# Shaping a minibinder for an anti-sigma factor antagonist

An arginine stands on a helix of our target, a long, charged side chain among alanines, valines and a leucine. The target is an anti-sigma factor antagonist from Micromonospora globispora, and facing it is a 68-residue minibinder.

Here is the target: MGQSSDRFHVEMSVGDLVVDVRAVGEVDIATVGSFRAALWAAPARPVLRVDLSGVRVLSAAGVRALVAAHLRVRARGGELELVDPDPVVARVLRATGLQRVMPVRQSALAGELVPA

And here is the starting binder: MSELERFIEEQADPEDREIKRRILDDLMREYGLSEEELERLYRRFARSGEGRNFVDVLIFIIRFLPRN

Co-folded model of the target and the binder:
Amino acid sequence: MGQSSDRFHVEMSVGDLVVDVRAVGEVDIATVGSFRAALWAAPARPVLRVDLSGVRVLSAAGVRALVAAHLRVRARGGELELVDPDPVVARVLRATGLQRVMPVRQSALAGELVPA
Amino acid sequence: MSELERFIEEQADPEDREIKRRILDDLMREYGLSEEELERLYRRFARSGEGRNFVDVLIFIIRFLPRN
Repeated sequence: MGQSSDRFHVEMSVGDLVVDVRAVGEVDIATVGSFRAALWAAPARPVLRVDLSGVRVLSAAGVRALVAAHLRVRARGGELELVDPDPVVARVLRATGLQRVMPVRQSALAGELVPA
Repeated sequence: MSELERFIEEQADPEDREIKRRILDDLMREYGLSEEELERLYRRFARSGEGRNFVDVLIFIIRFLPRN
């Protein structure tokens, strides 16, 4: 495999109730295809959990991919959750309002999960 | 100023406005929309009463143009 995956990769773990998708690296126009493909490949479960703790860049294309995934997951009766965005990514989520339609959780914090 | 531009300008933070503009530019590029076509979609959204946040605009547009 070429080295393009060094900028971005996805790890998926399928449980009975939750599919965990962990995104690592930069989500931009060049890498968003891999991100979208993983979100699309996730089998239907009550929760699709997207771990953003490894994401350094979430571009406009990444935001659109999350919205599309949210709609697809809701159509299948599930809920898309976002987990542990760093402050830069959390700002993008807040600015776009994604936290209003998909839960944003911070496993290490007790306070408001969206504003960083 | 178009209604969509006014909607974006309501944000006080210049960085938030720029993020929204980049996302709309990405939508126009992906779906081959002109600024006029995007404005028409926004006006349809605004009259629908489905919400008032930027994410609601994204949902409306993506749902209306279901190529994803």

Every structure we discuss is computed, and every verdict on binding is drawn from those models, without measurement. Mutations are always in the binder, and we compare each new design with the best so far, the working design.

## 1. I59V+R63E

We begin with I59V+R63E, and predicted affinity decreases sharply. The binder's Ile59 rests against target Leu71 and Val101; valine keeps Leu71 but trades Val101 for Val67. Binder Glu63 settles against Leu71, while binder Ile62 leaves it for target Arg64. Losing Val101 may matter, but the charge reversal could too.

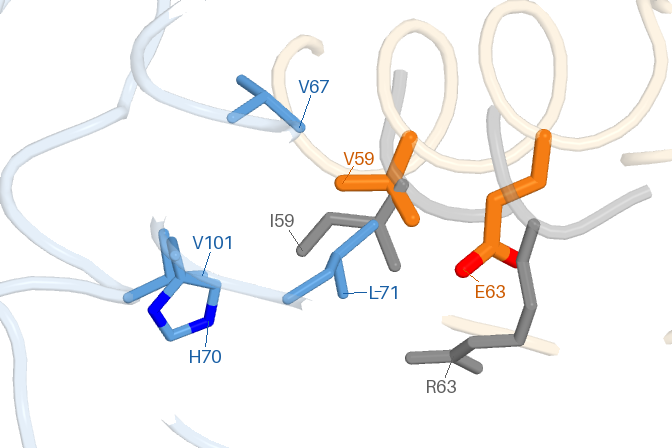
I59V+R63E beside target Val67, Leu71 and Val101, with old side chains gray, new ones orange and target residues blue. In every panel, a dashed line is a polar contact in that particular model; only those that persist from model to model count as bonds in the text.

## 2. E15W+F54A

E15W+F54A ranks far lower. In the starting binder, Glu15 forms a salt bridge with target Arg91, and Phe54 lies against target Thr96. The mutations remove both a charge and an aromatic ring at those positions, and the binder can no longer be placed reliably.

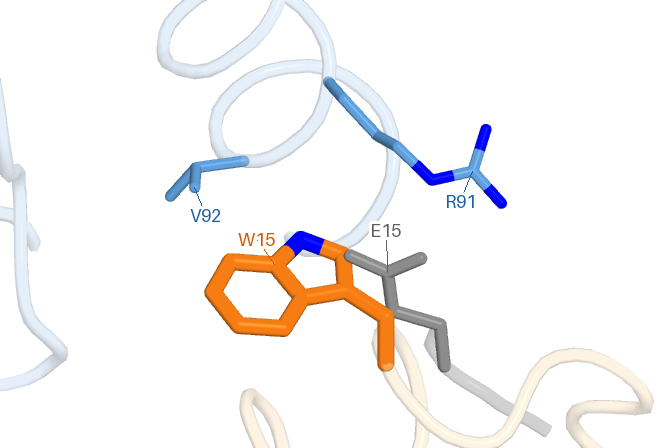
E15W with target Arg91 and Val92.

## 3. I23V+P66E

With I23V+P66E, predicted affinity increases greatly, and this becomes the working design. The smaller Val23 keeps target Ala60 and Val63 but gives up Thr96. Where proline made no steady contact, Glu66 forms a salt bridge with target Arg36, and binder Val55 picks up target Arg100. Replacing proline may also help the helix, though we cannot divide the credit between the mutations.

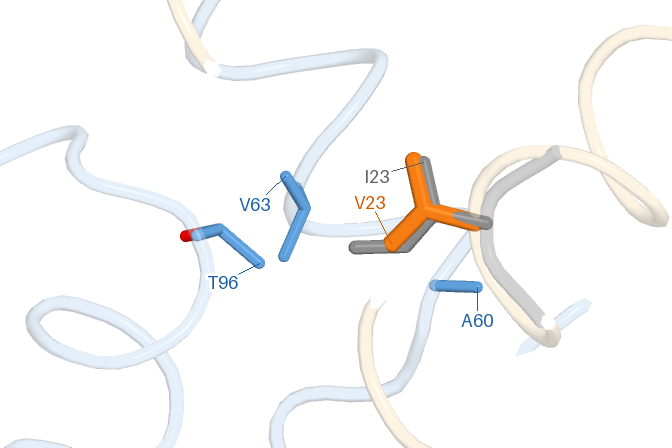
I23V with target Ala60, Val63 and Thr96.

## 4. V23F+I59R

V23F+I59R is predicted to destabilize the complex severely. Phe23 meets the same target residues as valine, while Arg59 keeps target Val101 and adds Val67. New polar contacts appear elsewhere, but a charge among valines, or a bulky ring at position 23, plausibly costs more.

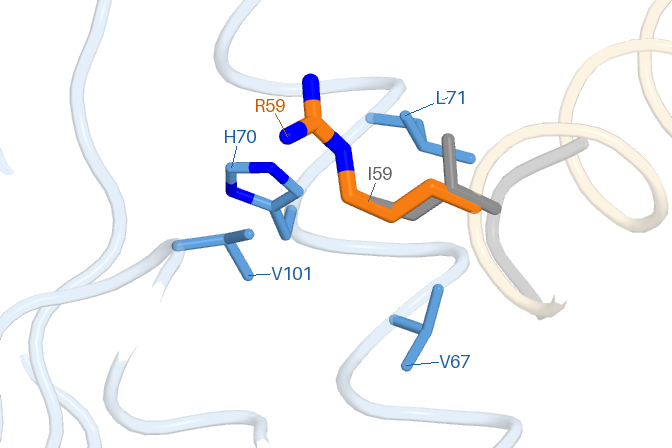
I59R with target Val67, Leu71 and Val101.

## 5. D26E

D26E alone ranks far lower. The binder's Asp26 touches target Ala60 and Ala61 and forms a salt bridge with Arg64. Glutamate gains a hydrogen bond to the Ala61 backbone but loses the arginine. The charge is unchanged, so the extra carbon probably misplaces it.

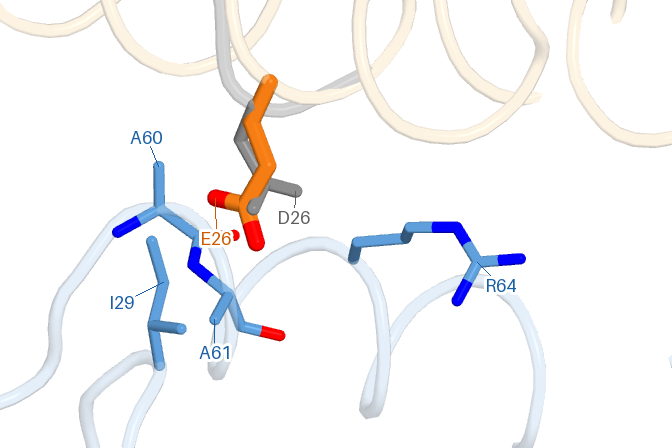
D26E with target Ala60, Ala61 and Arg64.

## 6. R22Q+Y31F

For R22Q+Y31F, predicted affinity decreases steeply. Position 22 only grazes target Ala60 before and after, and Phe31 makes fuller contact with target Arg64 than tyrosine does. These contacts do not explain the loss.

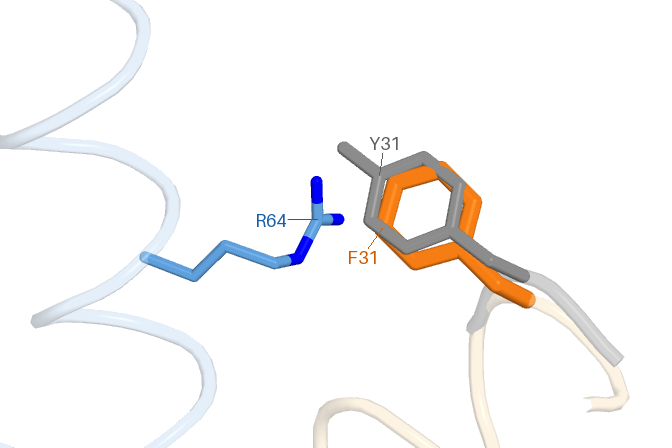
Y31F with target Arg64.

## 7. I19V+I59V

Trimming two isoleucines, I19V+I59V, gives a design that ranks much lower. Val19 keeps target Ala95 and adds Arg91, but Val59 loses target Val101 and merely brushes Val67. Binder Leu27 also slips off target Arg64. Both designs with Val59 lose Val101, which suggests that reach matters here, though neither isolates the mutation.

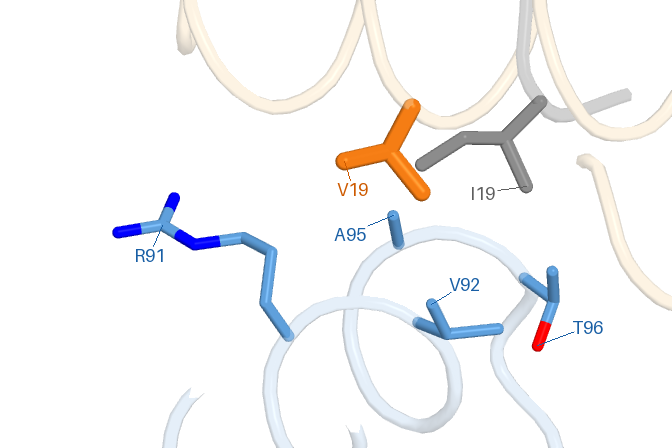
I19V with target Arg91 and Ala95.

## 8. I62N+E66I

I62N+E66I is predicted to destabilize the complex greatly. The binder's Ile62 spans target Arg64, Val67, Ala68 and Leu71; asparagine keeps only Leu71. Ile66 cannot form the salt bridge to target Arg36, and binder Leu27 again loses Arg64. Any of these losses could contribute.

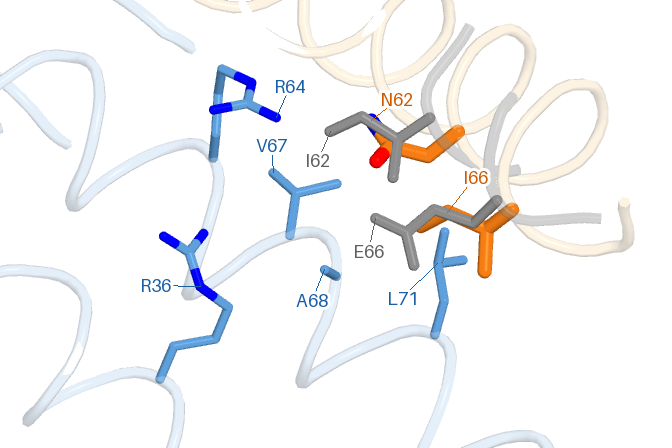
I62N+E66I with target Arg36, Arg64, Val67, Ala68 and Leu71.

## 9. L27K+E30M

Next comes L27K+E30M, which ranks far lower. Both original residues lie against target Arg64, with Glu30 forming a salt bridge. The new design has no dependable bound model. Perhaps adding a positive charge while removing a negative one repels the arginine.

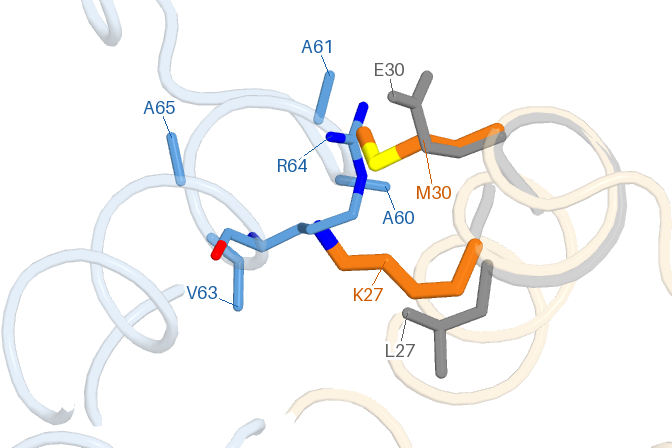
L27K+E30M laid onto the working design's pose, with target Ala60, Val63 and Arg64.

## 10. D13E+E66Y

D13E+E66Y brings a large decrease in predicted affinity. Glu13 fails to keep the salt bridge that Asp13 makes from a binder loop to target Arg91. Tyr66 exchanges the bridge to target Arg36 for contact with Ala68, which apparently does not compensate.

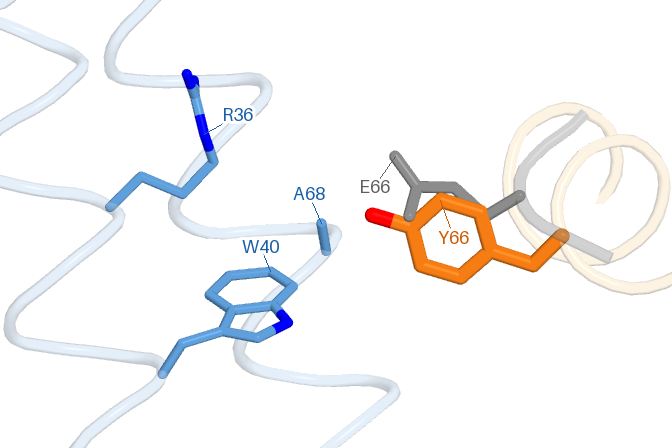
E66Y with target Arg36, Trp40 and Ala68.

## 11. I62A

I62A, by itself, ranks far lower. Alanine loses target Arg64 and Ala68 and scarcely reaches Val67 and Leu71. A methyl group is probably too small to cover this stretch of helix.

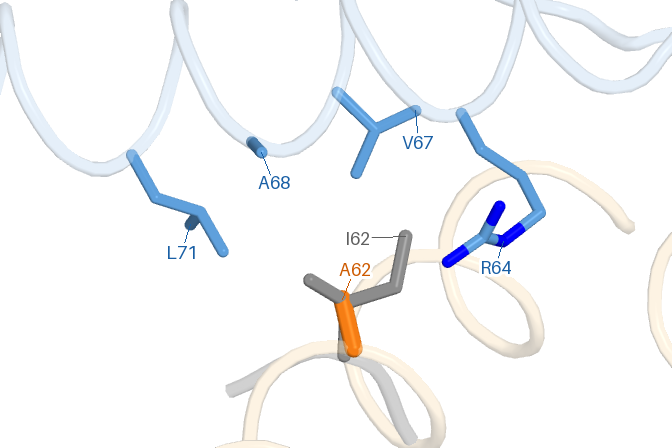
I62A with target Arg64, Val67, Ala68 and Leu71.

## 12. D26F+F54W

With D26F+F54W, predicted affinity decreases. Phe26 keeps aspartate's neighbors but loses the salt bridge to target Arg64. Trp54 stays on target Thr96, yet the backbone hydrogen bond between binder Val55 and Thr96 disappears. These losses seem to outweigh new hydrogen bonds to target Ala95 and Arg64 and added packing against Val67.

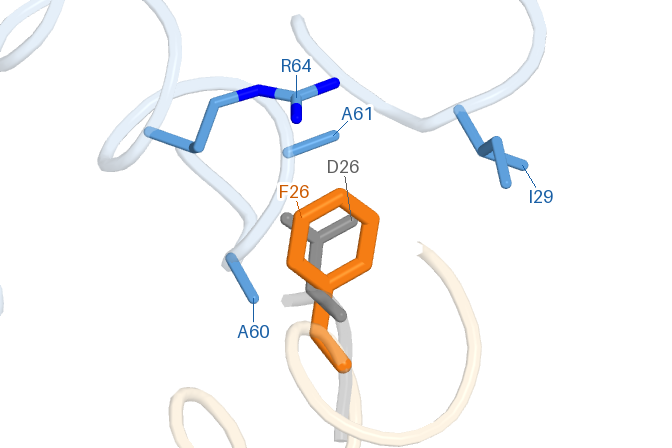
D26F with target Ala60, Ala61 and Arg64.

## 13. I19N

I19N is predicted to destabilize the complex strongly. Both side chains touch target Ala95, so the partner is unchanged. The likely problem is chemical: an amide gives up water to sit against a methyl group that offers no hydrogen bond.

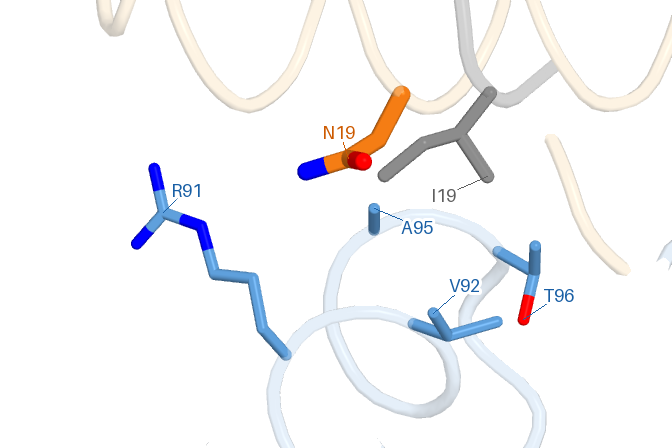
I19N with target Val92, Ala95 and Thr96.

## 14. E30Y

E30Y ranks higher and joins I23V+P66E in the working design. Tyrosine gives up glutamate's salt bridge but stays against target Arg64, and binder Leu58 gains contact with target Val67. An aromatic ring can pair well with arginine's flat, charged end, which may explain the gain.

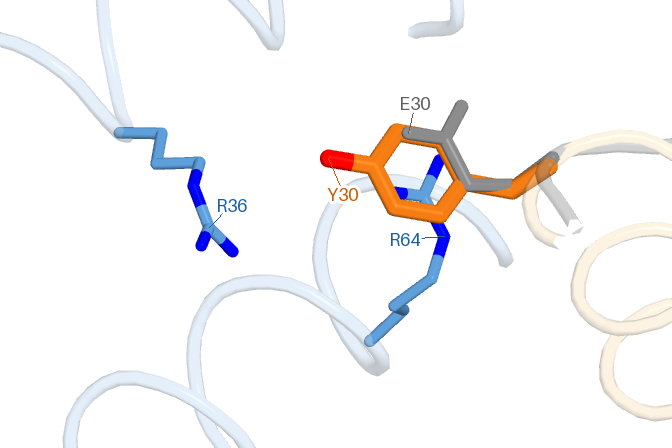
E30Y with target Arg36 and Arg64.

## 15. D13Q+L27K

Predicted affinity decreases sharply with D13Q+L27K. Gln13 loses the salt bridge to target Arg91, and Lys27 hardly meets target Arg64, where leucine sits snugly. Other binder residues lose contacts with target Ala61, Arg100 and Val101. Repulsion between lysine and arginine is again plausible, but again a second mutation is present.

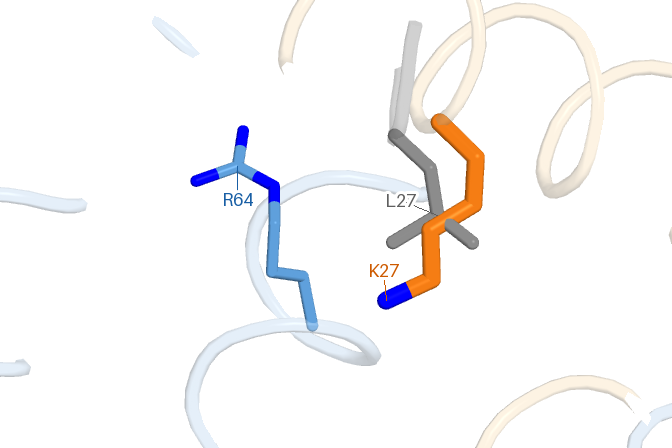
L27K with target Arg64.

## 16. I62Q

I62Q leaves predicted affinity about the same, so the working design keeps isoleucine. Glutamine retains target Arg64 and Val67 and adds a hydrogen bond to the Arg64 backbone. It loses Ala68 and Leu71, and binder Glu66 loses its salt bridge. Longer than alanine or asparagine, glutamine may reach far enough to compensate.

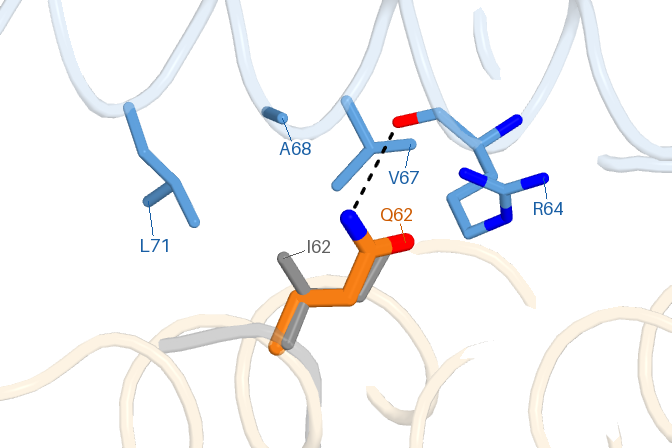
I62Q with target Arg64, Val67, Ala68 and Leu71.

## What this target wants

The best design carries I23V+E30Y+P66E. It ranks far higher than the start, and its interface is modelled with confidence.

Here is its sequence: MSELERFIEEQADPEDREIKRRVLDDLMRYYGLSEEELERLYRRFARSGEGRNFVDVLIFIIRFLERN

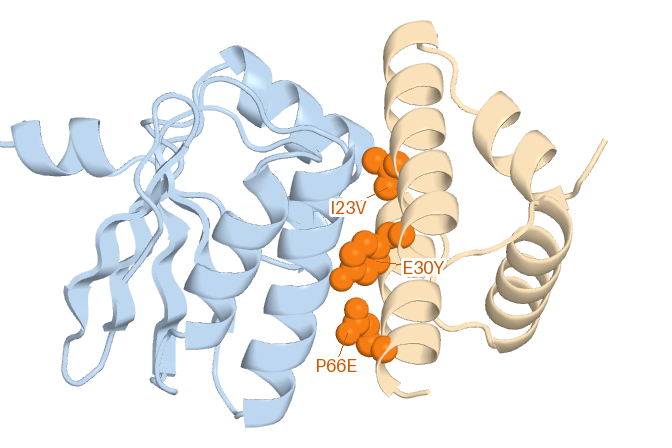
The whole final complex, with the target pale blue, the binder pale orange and the side chains of I23V+E30Y+P66E as orange spheres.

The predictions favor surrounding target Arg64 with a short acid at binder position 26, leucine at 27 and tyrosine at 30. Along the neighboring nonpolar surface, they favor isoleucine at 19 and enough reach at 62, from isoleucine or glutamine. Valine at 23 and isoleucine at 59 also appear suitable, on evidence from paired mutations.

In the final model, binder Phe54 and Val55 hold target Thr96, the latter through a backbone hydrogen bond. Binder Asp13, Glu15 and Asp16 pair with target Arg91, and Glu66 with target Arg36, although I62Q suggests that this last bridge is not essential.

The predictions argue against lengthening the acid at 26, placing asparagine at 19 or shrinking 62 to alanine. Less directly, they disfavor positive charge at 27 or 59 and disturbing the acids around target Arg91.